# Side-chain replacements in a nanobody against glycine--tRNA ligase

The starting design is a 114-residue nanobody that sits against a largely helical surface of glycine--tRNA ligase from an unclassified Acidobacteriota organism. The target sequence may represent a single domain of the enzyme. Every complex described here is a computed model, and every binding outcome is a prediction rather than a measurement.

Target sequence: MTDRLRHVMQSRDLGYEEIQVVTGDLGRIEQVNPAVLMALAHEWRRIVGTAVFKSAAEAHKRANNIVEREWVSVATPLSRSEQQALLTETAEVDLRKAVDRVSAEIETAHATGSARKAIEAVGSIQPQIANFFDQVRVVVPDERLRTGRLSLLRDFRDVVARVGDPSAFAGQSG

Starting nanobody: QVQLVESGGGLVQAGGSLRLSCAASGSTSSIFVMGWYRQAPGKQRELVAAINKDGVIKYADSVKGRFTLSRDNAKNTVYLQMNSLKPEDTAVYYCNVQSKATYWGQGTQVTVSS

This is the structural model for those sequences.
Amino acid sequence: MTDRLRHVMQSRDLGYEEIQVVTGDLGRIEQVNPAVLMALAHEWRRIVGTAVFKSAAEAHKRANNIVEREWVSVATPLSRSEQQALLTETAEVDLRKAVDRVSAEIETAHATGSARKAIEAVGSIQPQIANFFDQVRVVVPDERLRTGRLSLLRDFRDVVARVGDPSAFAGQSG
Amino acid sequence: QVQLVESGGGLVQAGGSLRLSCAASGSTSSIFVMGWYRQAPGKQRELVAAINKDGVIKYADSVKGRFTLSRDNAKNTVYLQMNSLKPEDTAVYYCNVQSKATYWGQGTQVTVSS
Repeated sequence: MTDRLRHVMQSRDLGYEEIQVVTGDLGRIEQVNPAVLMALAHEWRRIVGTAVFKSAAEAHKRANNIVEREWVSVATPLSRSEQQALLTETAEVDLRKAVDRVSAEIETAHATGSARKAIEAVGSIQPQIANFFDQVRVVVPDERLRTGRLSLLRDFRDVVARVGDPSAFAGQSG
Repeated sequence: QVQLVESGGGLVQAGGSLRLSCAASGSTSSIFVMGWYRQAPGKQRELVAAINKDGVIKYADSVKGRFTLSRDNAKNTVYLQMNSLKPEDTAVYYCNVQSKATYWGQGTQVTVSS
């Protein structure tokens, strides 16, 4: 399946990076509609080299690096509702709302077969994630607040991962 | 992306032992935490034990001294040895992996009868 899918994608003039973005999870390919994967790869090709793509890739990488350093210390991740109750700074509230909106938009886009809308939804979160990084310190002494902020960043990272791994293009921006 | 295969749950009498395993496959080079969470009916999912790529292990206070987490790096597999089991340990146990995304196992039931 993966080799045949890769061949079909290459015959449609998709480069290695676009193919890698959508096919990196080889263990799940049998459960994913190949037409959806092809559409996602074409939409990623359309945005390669744009500021939106570079910003999304950087934000995902930064969020993942923070989670990587700190996650082993998280005893009880905070749920969406617990995050809403605890995280009350404007930048936190805005990011939580944006993650929820984008998650719902991706679900609708996948149900209606629109890879473009799914990728556009992920791109639309850029102002909120940028402002969150500008205004909010994640690693703070208060353990519950730190855990909540880490849980929110993990949720942001995970919503981006639903449409592919933008870091697959890291070597192309040159 | 990561696929998880869990095994080892079941029914056991109080004071008994079980060993859970979780094997990760696929894109495993980016994994930075592997471990176990559990969720009893009506309760939050809570950490049981986790290990990061540096070998630092964290245990929930409620299981320290009774549960031992270990890892086989060559197989990308973690094991949870659960000794001196109590009825309060009854829960669905979920393998958790942090990589470029979060991955959860399907869960395995552990039931400790009194």

Numbering runs sequentially along each chain and follows no antibody convention. In the binder's CDR1, F32 rests against target V67 and E68, and V33 against target W71. In CDR2, K53 forms a salt bridge with target E68. In CDR3, K100 reaches target H60, D165 and S167, while Q98, S99 and T102 hydrogen bond to target R157, with T102 also engaging target D158. Framework residues extend the interface to the target loop around A75.

Each design is built from and compared with the baseline, the best design so far.

## Design 1: F32E + T102M

This pair makes a far poorer predicted binder. In the baseline, F32 covers target V67 and E68, and T102 hydrogen bonds to target R157 and D158. The variant has no reliable pose. Glutamate may be repelled by target E68, and methionine lacks threonine's hydroxyl, but the two effects cannot be separated.

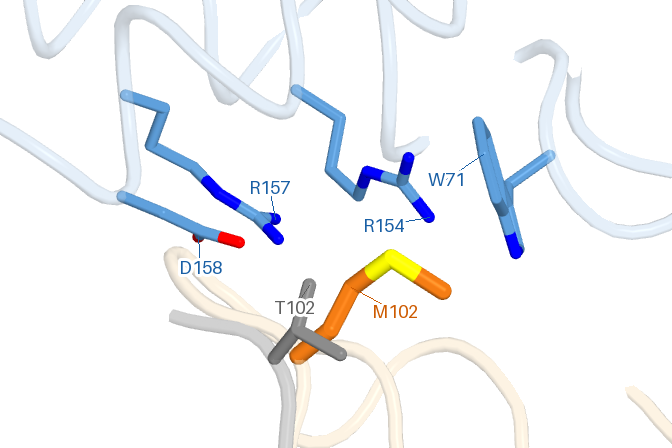
T102M is laid onto the baseline pose near target R157 and D158, with the old side chain gray, the new one orange and target residues blue. Throughout, dashed lines are the polar contacts of just the one model drawn; the description keeps to bonds found in a majority of the models.

## Design 2: F32L + V33L + K58G + A101P

Computed binding goes down sharply. F32 and V33 ordinarily lie against target V67, E68 and W71, whereas K58 and A101 only graze the target. The variant cannot be placed with confidence, so disturbed CDR1 packing and a CDR3 backbone constrained by proline are only possible explanations.

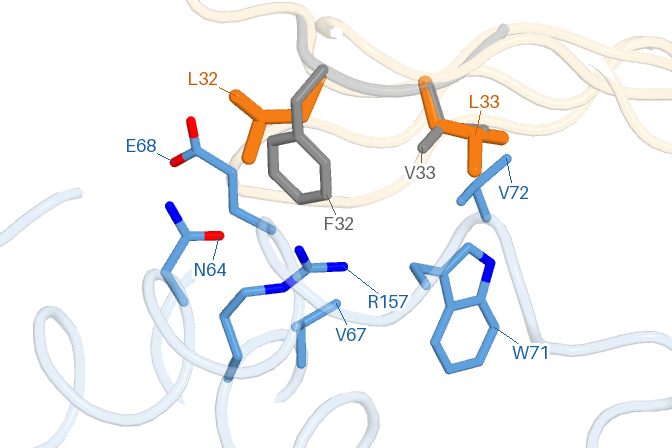
F32L + V33L is overlaid on the baseline pose beside target V67, E68 and W71.

## Design 3: A101G

This replacement is predicted to impair binding. Alanine lightly touches target R157, D158 and A161, and glycine does the same while also brushing target G27. The contacts do not explain the loss, although glycine may make the loop more flexible and costlier to order.

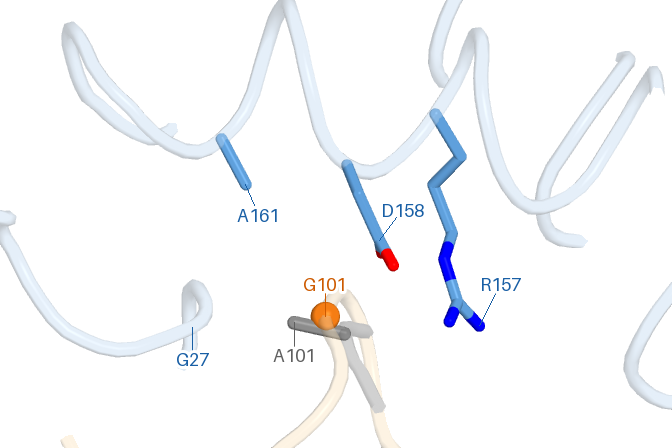
A101G is shown with target G27, R157, D158 and A161.

## Design 4: F32L

On its own, F32L is predicted to diminish binding greatly. The phenyl ring that lies on target V67 and E68 is gone, and no dependable pose remains. Leucine is also hydrophobic, so the site probably needs the breadth of an aromatic ring. This replacement could suffice to explain design 2.

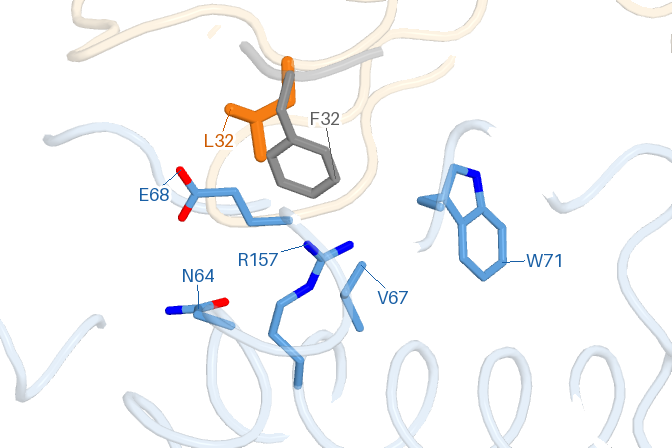
F32L appears beside target V67, E68 and W71.

## Design 5: K100G

Computed binding goes up with K100G. Lysine's salt bridge with target D165 and its hydrogen bonds to target H60 and S167 give way to a backbone hydrogen bond to target N64. Elsewhere, V33 gains packing against target E68, and Y37 and N52 gain hydrogen bonds to target W71 and the R69 backbone, respectively. F32 loses its packing with target V67, and S99 its bond to target R157.

Removing the lysine may let the interface settle in a way that outweighs the salt bridge. K100G enters the baseline.

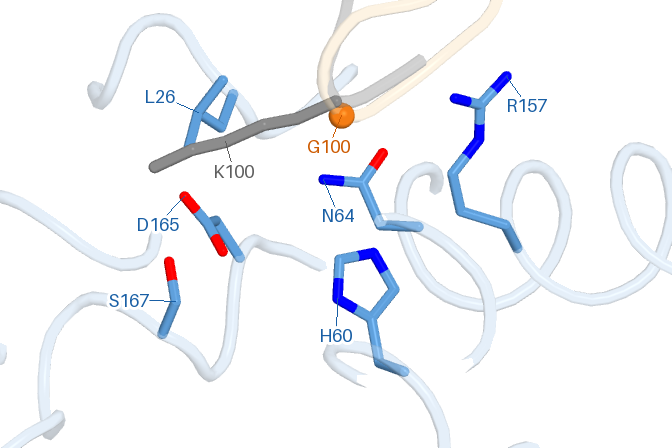
K100G is shown among target H60, N64, D165 and S167.

## Design 6: D54Y + A101G

The result is a much poorer predicted binder. In the new baseline, D54 forms a salt bridge with target R69, and A101 leans on target R28. The replacements remove the charge and the methyl group, and either loss may matter, but the model offers no trustworthy pose to inspect.

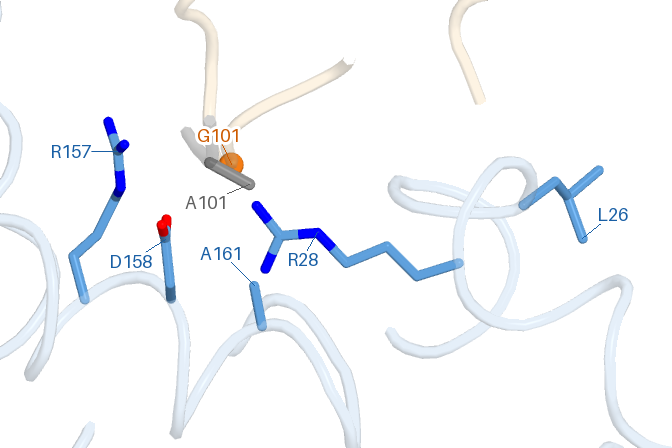
A101G is drawn with target R28, R157 and D158.

## Design 7: K53R + Q98A + G100Y + A101I

Together these replacements are predicted to impair binding severely. The baseline pairs K53 with target E68, Q98 with target W71 and R157, G100 with target N64, and A101 with target R28. The variant's placement is uncertain. Losing the glutamine amide or crowding CDR3 could be responsible.

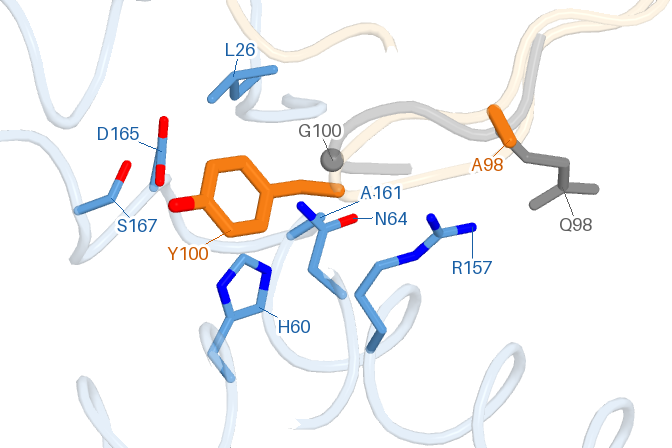
Q98A + G100Y is superimposed on the baseline pose near target H60, N64 and R157.

## Design 8: F32W + I51K

This design is a better predicted binder. Tryptophan lies against target E68 as phenylalanine does, and position 51 stays in marginal contact with target V72. Hydrogen bonds from S27 to target D25, and from Y103 to the backbone of target D25 and G27, disappear. These contacts do not account for the gain, though the result fits an aromatic preference at position 32. Both replacements are carried forward.

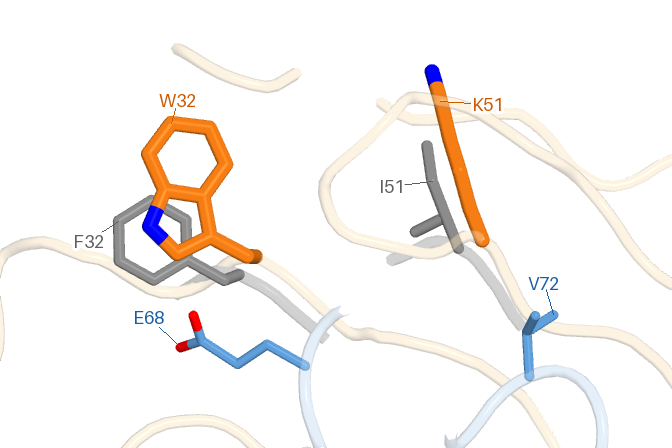
F32W + I51K is shown with target E68 and V72.

## Design 9: Q98Y + G100E

Computed binding falls steeply. Baseline Q98 rests on target W71 and hydrogen bonds to target R157, while the G100 backbone bonds to target H60 and N64. No convincing pose emerges for the variant. Tyrosine may not fit the glutamine's site, and glutamate may sit unfavorably near target D165.

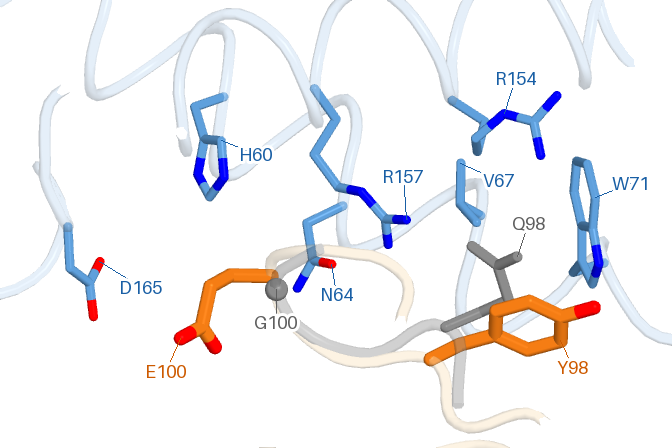
Q98Y + G100E is laid onto the baseline pose among target H60, W71, R157 and D165.

## Design 10: V33R + K53Y + G100T + T102R

This combination is predicted to diminish binding greatly. It alters V33 and K53, which both lie against target E68, and removes the charge behind the K53 salt bridge. It also changes the residues bonded to target H60, N64, R157 and D158. Arginine at 102 might be repelled by target R157, but without a settled pose the cause remains open.

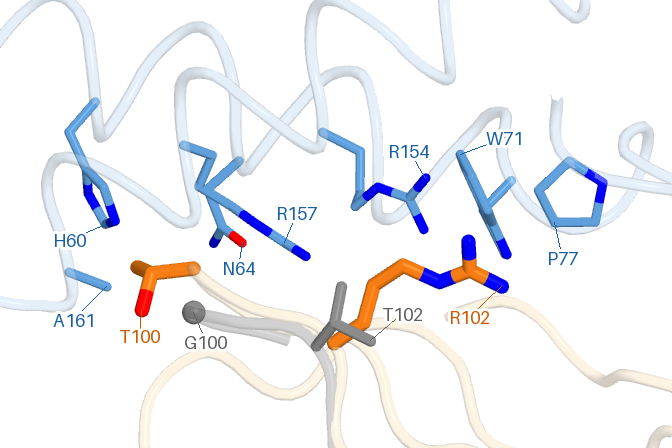
G100T + T102R is overlaid on the baseline pose near target H60, N64, R154 and R157.

## Design 11: A101G

Against the present baseline, A101G again gives a poorer predicted binder. Alanine's glancing contacts with target R157, D158 and A161 are exchanged for a backbone hydrogen bond to target R157. An added bond evidently need not mean a net gain, perhaps because loop flexibility offsets it.

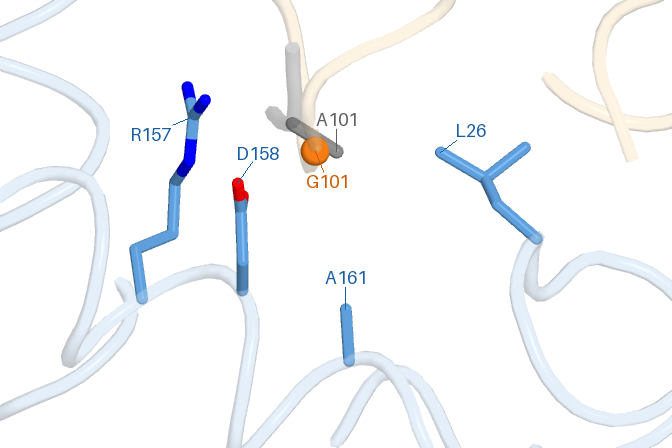
A101G appears alongside target L26, R157, D158 and A161.

## Design 12: D54H + S99P + G100R + T102I

Computed binding goes far down. The replacements remove the D54 carboxylate that pairs with target R69, the S99 hydroxyl that bonds to target E68, and the T102 hydroxyl beside target R157 and D158. Arginine also adds bulk where G100 meets target H60 and N64. The new pose is unresolved, and no replacement can be singled out.

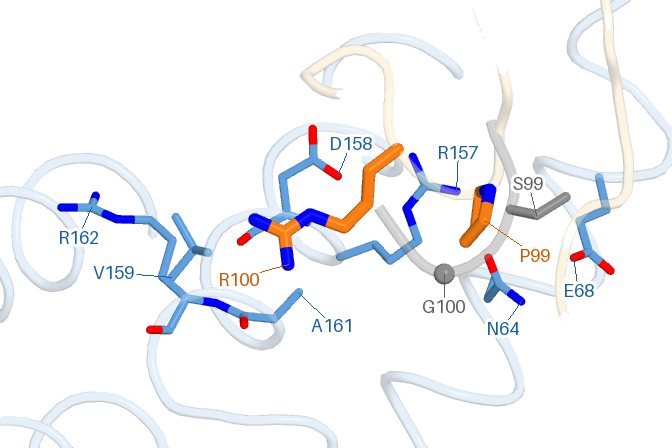
S99P + G100R is placed on the baseline pose with target N64, E68 and R157.

## Design 13: S30G + I57L

Predicted binding is essentially unchanged. Position 30 goes from no stable contact to brushing target E68, position 57 loses its slight touch on target V72, and W32 ceases to pack against target E68. Both replaced positions seem peripheral. The baseline is kept.

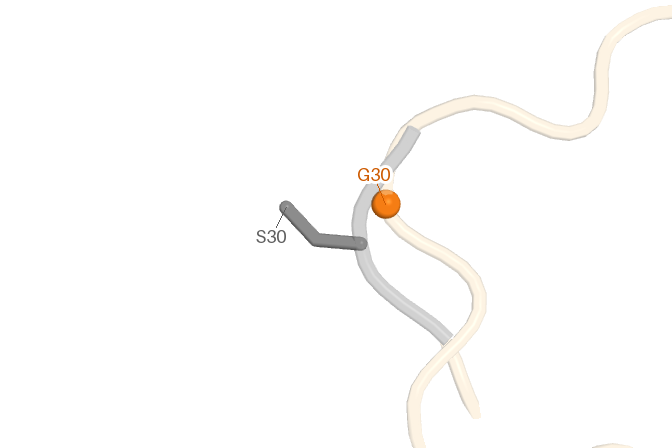
S30G is shown with no target residue near enough to draw.

## Design 14: S30R + T102I

These replacements are predicted to impair binding heavily. S30 has no lasting target contact in the baseline, whereas T102 bonds to target R157 and D158. Isoleucine keeps threonine's branching but lacks its hydroxyl, making T102I the likelier cause. The variant has no reliable pose, however, and an effect of the arginine cannot be excluded.

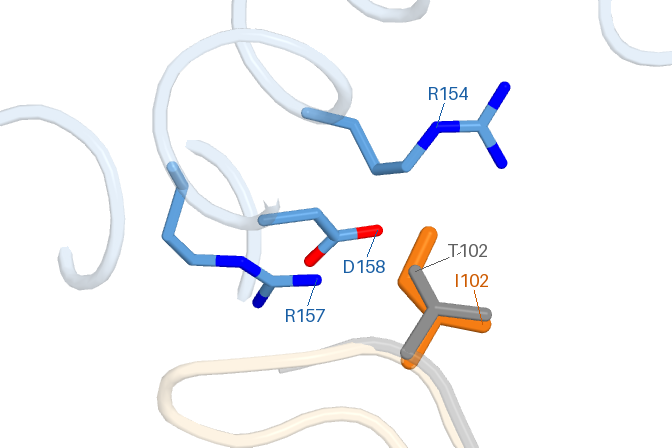
T102I is superimposed on the baseline pose beside target R154, R157 and D158.

## Design 15: W32F + V56E + G100L + A101G

This set is predicted to boost binding. The pose shifts, and the restored F32 covers target V67 as well as E68. Where V56 only skims target V72, E56 packs against target W71 and hydrogen bonds to it. L100 keeps the backbone bond to target H60, loses that to target N64, and adds packing against the histidine. Position 101 retains its faint contacts.

Elsewhere, Y37 settles against target A75 and A50 against target W71, while K58 loses its packing with target V72. Closer enclosure of target W71 and H60 plausibly drives the gain, although no replacement is isolated. A101G, unfavorable alone, may merely be tolerated here. All four enter the baseline.

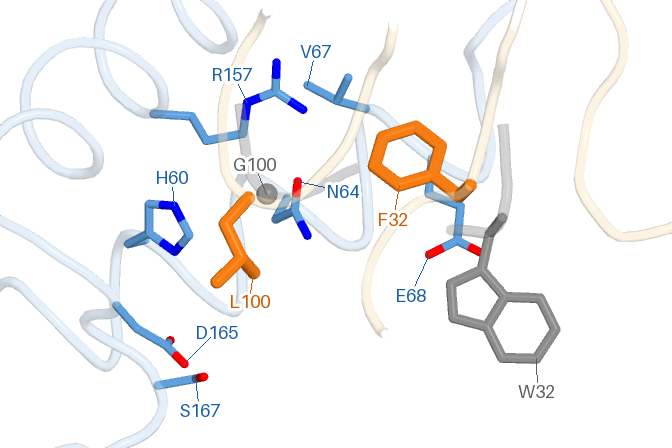
W32F + G100L is shown with target H60, N64, V67 and E68.

## Design 16: A50S + E56G

The pair yields a far poorer predicted binder. A50 and E56 both press against target W71, with E56 adding a hydrogen bond, but S50 and G56 merely graze target V72. As the pose shifts, N52 loses its packing with target W71 and Y37 its hold on target A75. Q98 gains packing against target W71, apparently too little to compensate. The CDR2 surface around this tryptophan therefore seems important, and neither replacement is kept.

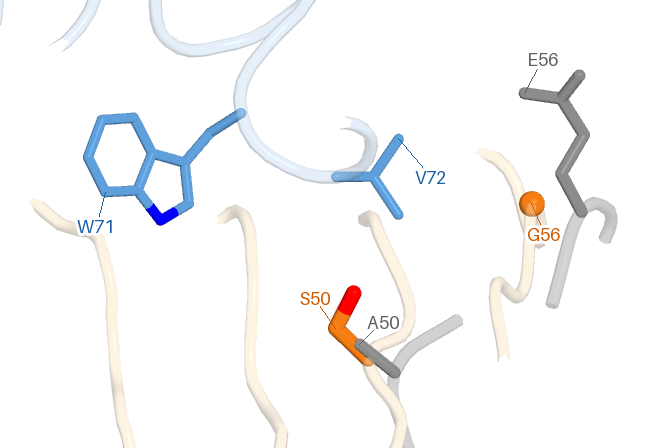
A50S + E56G is drawn beside target W71 and V72.

## The resulting nanobody: I51K + V56E + K100L + A101G

Design 15 is the best overall. It is a far better predicted binder than the starting design, and its interface is modelled with confidence.

Final sequence: QVQLVESGGGLVQAGGSLRLSCAASGSTSSIFVMGWYRQAPGKQRELVAAKNKDGEIKYADSVKGRFTLSRDNAKNTVYLQMNSLKPEDTAVYYCNVQSLGTYWGQGTQVTVSS

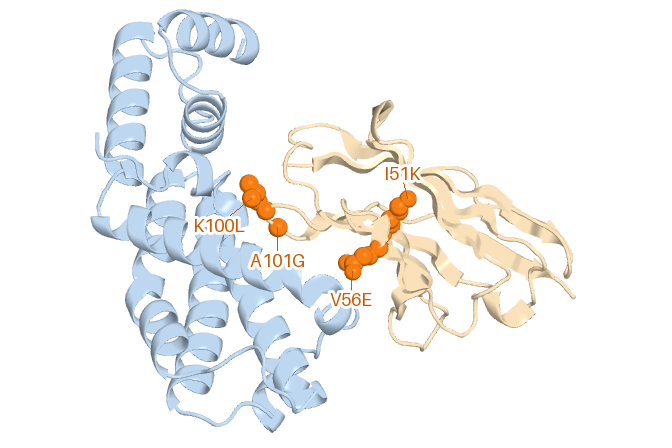
The whole final complex shows the target in pale blue and the binder in pale orange, with side chains that differ from the start as orange spheres.

## What this target wants from a binder

The predictions favor surrounding target W71 with binder V33, A50, N52, E56 and K58, with a side chain at 56 that can both pack and hydrogen bond. Nearby, target V67 and E68 suit an aromatic ring at binder position 32, and target E68 pairs with the positive charge of K53. Framework Y37 holds the target loop at A75.

In CDR3, the predictions favor keeping the polar Q98, S99 and T102 against target R157, with T102 also bonding to target D158. Position 100 does not need its original salt bridge: glycine serves, as does leucine against target H60 in the final combination.

The clearest things to avoid are leucine at 32, A101G on its own, and the joint loss of A50 and E56. Replacing K53, D54, Q98 or T102 also accompanies large predicted losses, although always alongside other replacements, so their individual importance remains an inference.